# Nanobody variants against a Zavarzinia ferredoxin-type protein

The binder covers a surface where exposed beta strands lie beside a short helix carrying charged residues and alanines. The target is a 2Fe-2S ferredoxin-type domain-containing protein from Zavarzinia, and the binder is a 124-residue nanobody.

Target sequence: MAFRVKLPQFEVEIEVPRGMTILDAALDEDLDYPFFCRGGTCGRCKSVLVSGAVDLKPYAGFALTEREAAAGLILACRALPQADCEVTFLDAPATPG

Starting nanobody: QVQLQESGGGLVQPGGSLRLSCAASGFTFGEYVMSWVRQAPGEGREWVSDIYEDGDLTFYADSVKGRFTIARDNVKNTLYLLMDSLKSDDTAVYYCARKDQEPRGNMVKIYYHWGQGTQVTVSS

All structures and binding changes here are computed, not measured. Numbering runs sequentially along each chain, without an antibody scheme. Each trial replaces binder residues in the baseline, the best design so far.

## 1. L57T and I110Y

Binder L57, in CDR2, has no steady contact. I110, in CDR3, rests against target L49 and hydrogen-bonds with G52, backbone to backbone. After both replacements, does the nanobody bind more or less avidly?

Prediction: Far less avidly, it seems. No reliable pose emerges, and this trial alone cannot separate the replacements.

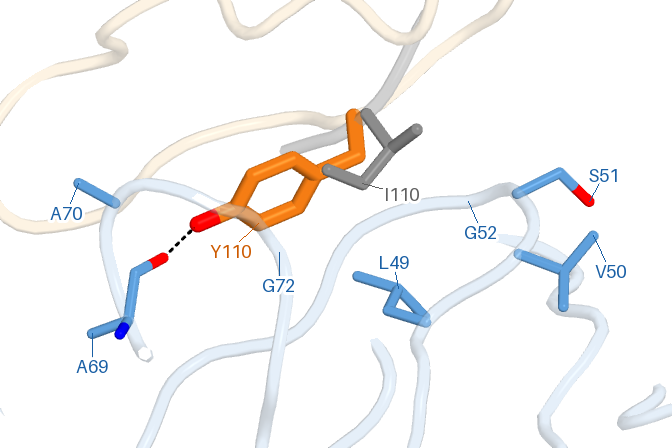
I110Y near target L49 and G52, with the old side chain gray, the new one orange and target residues blue. Throughout, dashed lines are the polar contacts of just the one model drawn; the text counts only contacts that most of the models share.

## 2. D50I and Q101F

Binder D50, in CDR2, grazes target V48 and A71. Binder Q101, in CDR3, touches target A70 and hydrogen-bonds to its backbone. Is this a gain-of-binding variant?

Prediction: No, it loses binding. Its placement is uncertain, so contacts cannot show which replacement is responsible.

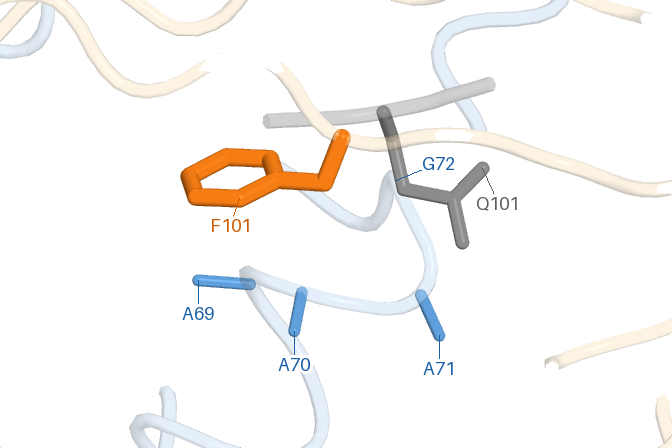
Q101F beside target A69, A70, A71 and G72.

## 3. I110Y

Tyrosine alone now replaces the isoleucine beside target L49 and G52. Would you keep this variant or drop it?

Prediction: Drop it; binding suffers greatly. Again there is no dependable pose, so I110Y suffices without L57T. The aromatic ring probably fits this site poorly.

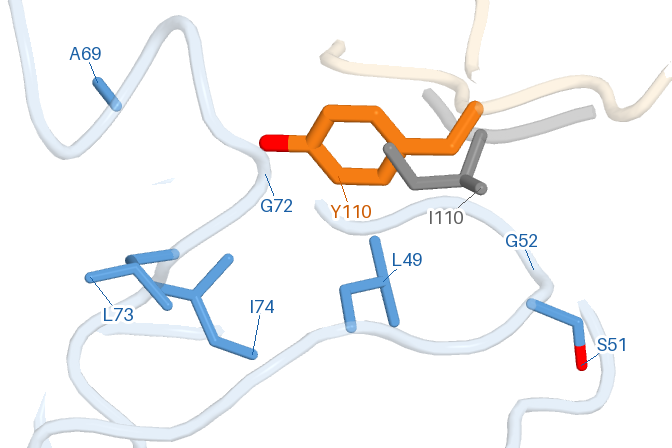
I110Y among target L49, G52, G72 and I74.

## 4. P103R and M107R

In CDR3, P103 lacks a steady partner, while M107 touches target Q82. Do two arginines represent an improvement?

Prediction: Yes, an improvement, and both enter the baseline. R103 brushes target E66, A69 and A70, and R107 lies against target D55. Binder K99 gains a hydrogen bond to the target's L49 backbone, though binder V108 loses some packing. Positive charge may suit these acidic neighbours, but neither replacement can be credited separately.

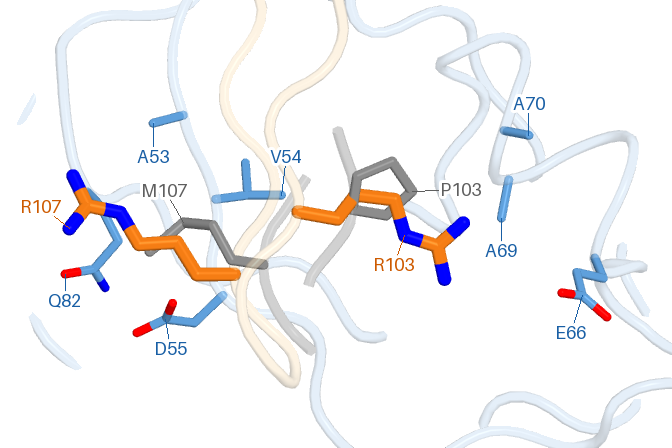
P103R and M107R with target D55, E66, A70 and Q82.

## 5. Q101V

Binder Q101 now hydrogen-bonds to the backbone of target A69, A70 and G72, at the helix end. What's the verdict on valine?

Prediction: Favourable; binding improves, and Q101V is carried forward. Valine nestles against target A70, A71 and G72. Binder R103 gains a salt bridge with target E66 and packing against A69 and A70. A compact nonpolar residue may let the loop settle onto the helix.

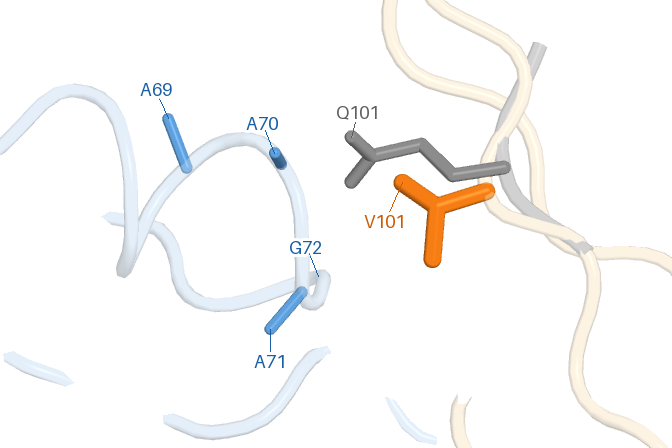
Q101V next to target A70, A71 and G72.

## 6. K99Y

K99, in CDR3, donates a hydrogen bond to the target's L49 backbone. After K99Y, is binding more or less avid?

Prediction: Much less avid, apparently. The variant cannot be placed with confidence. A rigid ring probably cannot reproduce the reach of lysine's flexible, charged tip.

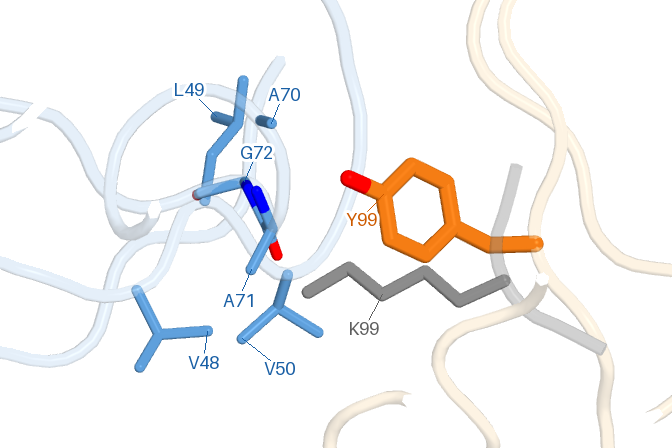
K99Y laid onto the earlier design's pose, near target V48, L49 and V50.

## 7. Y52S

Binder Y52, in CDR2, leans on target R67 and A71. Should Y52S count as a gain-of-binding variant?

Prediction: Yes, it gains binding and becomes the baseline. Serine only skims target A71, and binder V101 loses its packing against target A70 and A71, but binder L57 now meets target E68. Removing the ring may let CDR2 sit more comfortably along the helix.

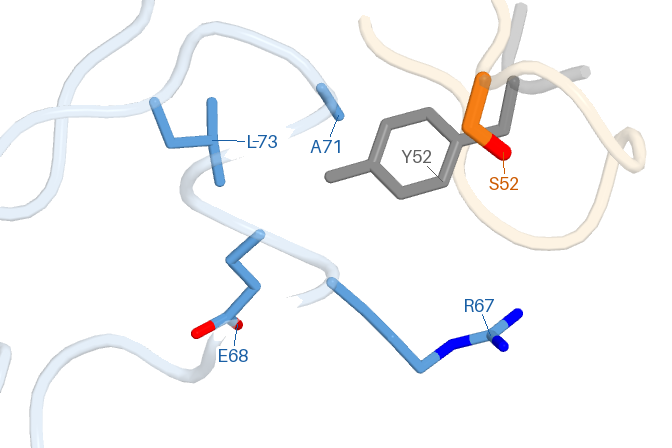
Y52S with target R67, E68, A71 and L73.

## 8. K99G

Glycine removes the binder side chain that reaches the backbone of target L49. Is K99G one to keep or drop?

Prediction: Drop it; binding suffers badly, with no trustworthy pose. Since both bulky and minimal replacements fail, lysine's charge and hydrogen bonding probably matter.

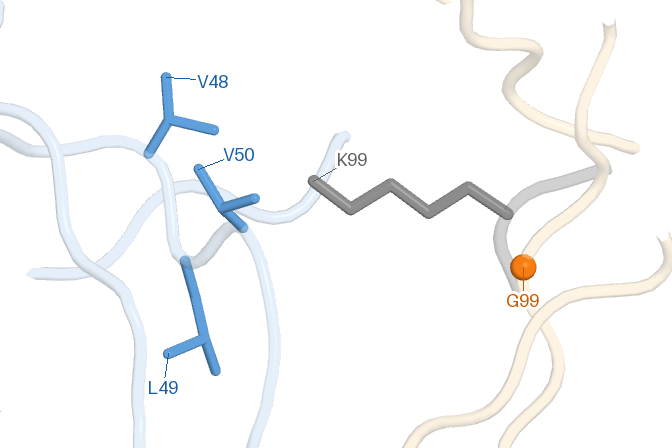
K99G laid onto the earlier design's pose, beside target V48, L49 and V50.

## 9. D56W and R107I

Binder D56, in CDR2, forms a salt bridge with target R67, as binder R107 does with target D55. Does replacing both improve binding?

Prediction: No; it is about the same, and the baseline stands. W56 lies against target R67 and I107 against target D55 and Q82, while binder N106 loses some contacts. New packing may offset the lost charge pairs.

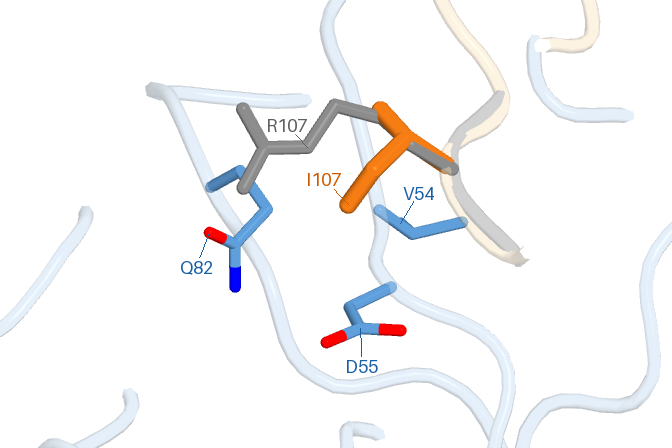
R107I near target V54, D55 and Q82.

## 10. E53D and D56G

In CDR2, E53 lightly touches target A70, and D56 pairs with target R67. What's the verdict on shortening both?

Prediction: Neutral, so neither is retained. Binder D53 has no steady contact, and G56 scarcely reaches target R67. That salt bridge appears dispensable.

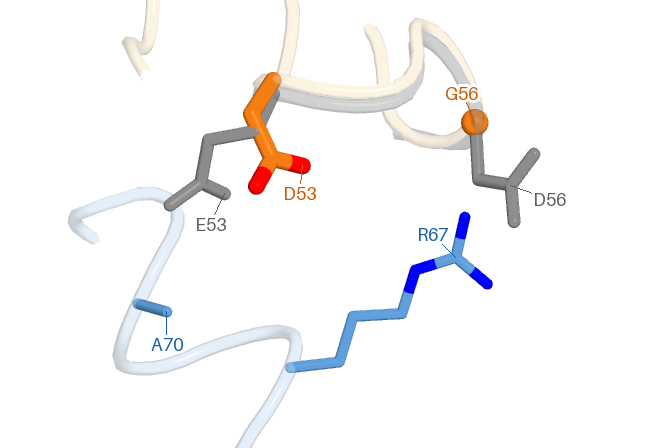
E53D and D56G with target R67 and A70.

## 11. D56Q

Here only the charge pair between binder D56 and target R67 is changed. After D56Q, does the nanobody bind more or less avidly?

Prediction: Apparently neither; the baseline stays. Glutamine rests against target R67 without a salt bridge. Binder D54 also pairs with that arginine, perhaps making another acid redundant.

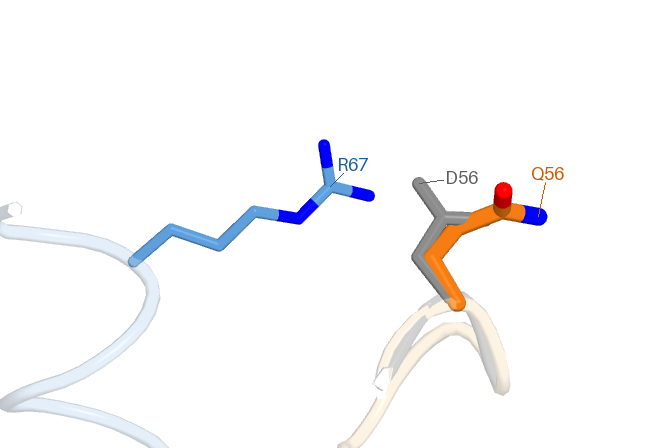
D56Q beside target R67.

## 12. F59T

Binder F59, in CDR2, covers target V48, L73 and L90. Is F59T a gain-of-binding variant?

Prediction: No, binding is neutral, and F59 remains. Threonine keeps target V48 and L90 but loses L73, suggesting that partial coverage of this hydrophobic patch is enough.

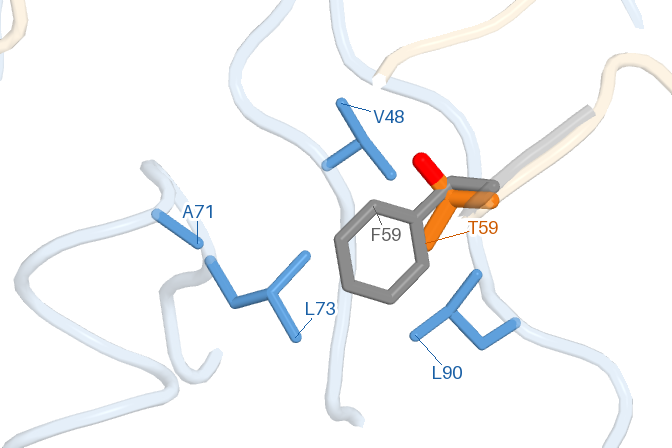
F59T facing target V48, L73 and L90.

## 13. I110Q

Binder I110 now touches target L49 and S51 while pairing with the G52 backbone. Would you keep glutamine here or drop it?

Prediction: Drop it; binding falls sharply. Glutamine retains the target L49 packing and G52 pairing, and adds hydrogen bonds to the L49 and G72 backbones. Binder D62 and R107 lose packing elsewhere. Burying a polar amide may cost more than its bonds repay.

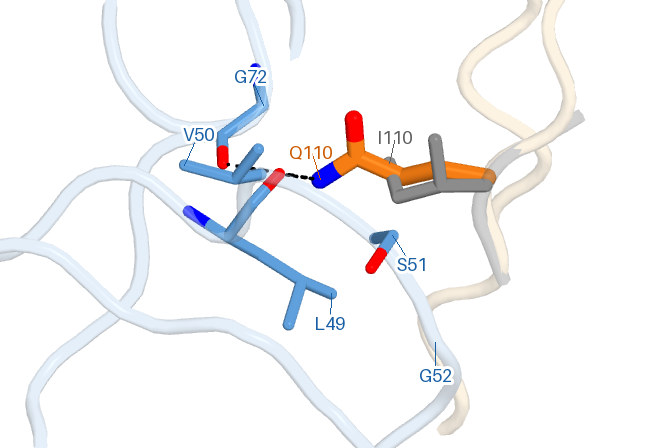
I110Q among target L49, S51, G52 and G72.

## 14. N106R

N106, in CDR3, touches target D55 and hydrogen-bonds with the target's L56 backbone. Does N106R represent an improvement?

Prediction: No; binding is neither better nor worse, and N106 stays. Arginine preserves those bonds and stretches along target L56, K57, P58 and Y59, while binder V108 loses target L56. The contacts don't explain why broader coverage brings no gain.

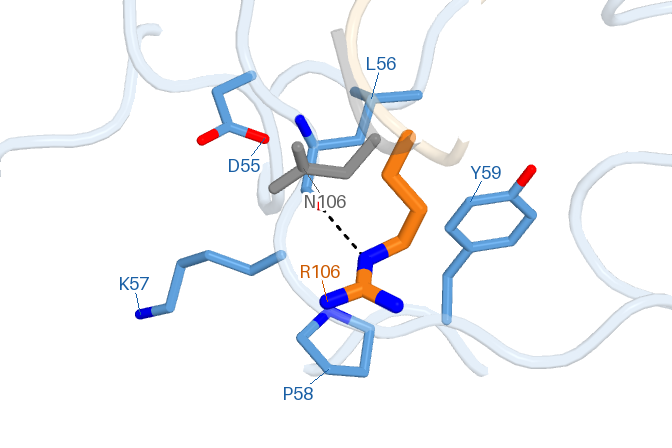
N106R along target D55 through Y59.

## 15. V101I

Binder V101 sits against target G72, just past the helix. What's the verdict on the slightly larger isoleucine?

Prediction: Neutral, leaving valine in the baseline. Isoleucine touches target A71 and G72, and binder F59 also reaches A71. There seems to be room for the extra carbon but little reward.

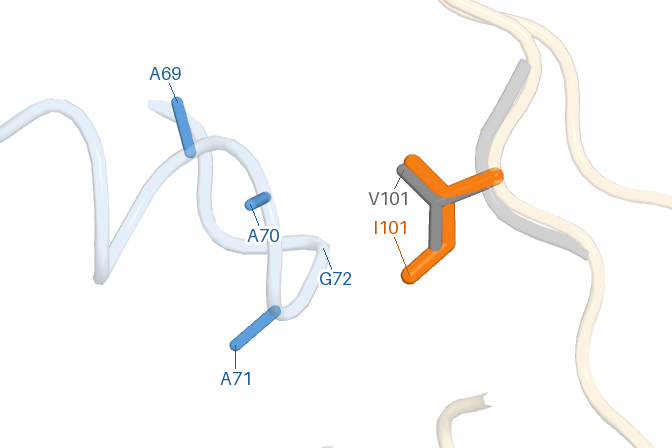
V101I next to target A71 and G72.

## 16. V101M and I110W

Binder V101 meets target G72, and I110 lies against target L49 and S51. With both enlarged, is binding more or less avid?

Prediction: Far less avid, it seems. M101 touches target A70. W110 contacts target L49 and G72, hydrogen-bonding to the L49 and G52 backbones. Binder K99 shifts its bond from target L49 to V50, and binder R103 loses its helix packing. Given the other replacements at 110, tryptophan is the likelier cause, though it is not isolated.

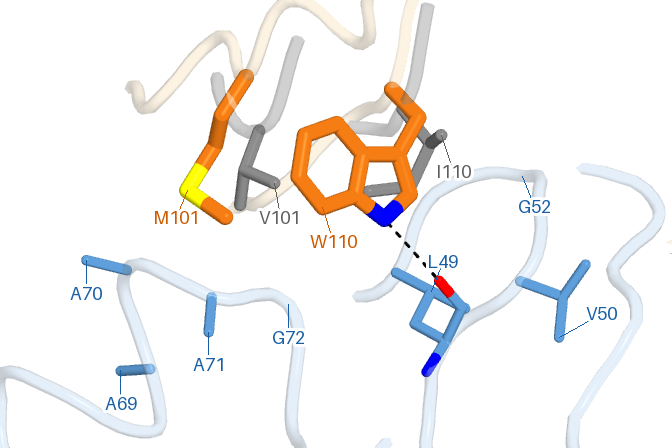
V101M and I110W with target L49, G52, A70 and G72.

## 17. D54H

Binder D54, in CDR2, forms a salt bridge with target R67. Should D54H be considered a gain-of-binding variant?

Prediction: No, binding is neutral, and D54 stays. Histidine makes only glancing contact with target R67; the remaining acid, binder D56, may suffice.

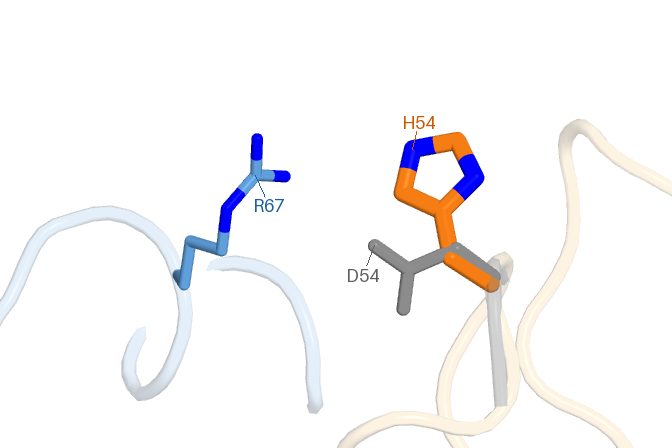
D54H beside target R67.

## What does this target want from a binder?

The best design, from trial 7, carries Y52S, Q101V, P103R and M107R. It has a confidently modelled interface and is predicted to bind far better than the start.

Final nanobody: QVQLQESGGGLVQPGGSLRLSCAASGFTFGEYVMSWVRQAPGEGREWVSDISEDGDLTFYADSVKGRFTIARDNVKNTLYLLMDSLKSDDTAVYYCARKDVERRGNRVKIYYHWGQGTQVTVSS

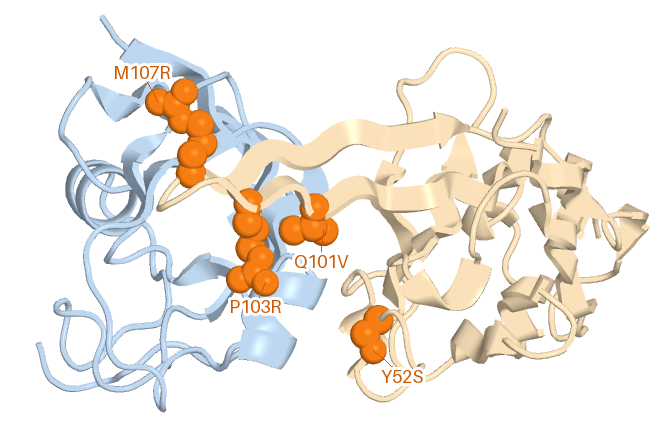
The final complex, with the target pale blue, the binder pale orange and side chains that differ from the start as orange spheres.

The predictions favour a CDR3 whose backbone, at 106, 108 and 110, pairs with target L56, V54 and G52. The most sensitive side chains tested are binder K99 and I110, both meeting target L49. Binder W47 and Y112 also cover the strands, but are untested.

Along the helix, the predictions favour a small serine at binder 52 and valine or isoleucine at 101. Arginines at 103 and 107, near target E66 and D55, help when introduced together. Binder positions 53, 54, 56, 59, 106 and 107 tolerate the alternatives tried, and either salt bridge to target R67 appears expendable.

The replacements to avoid, by these predictions, are those that remove lysine at 99 or put an aromatic or polar side chain at 110, even when they add hydrogen bonds.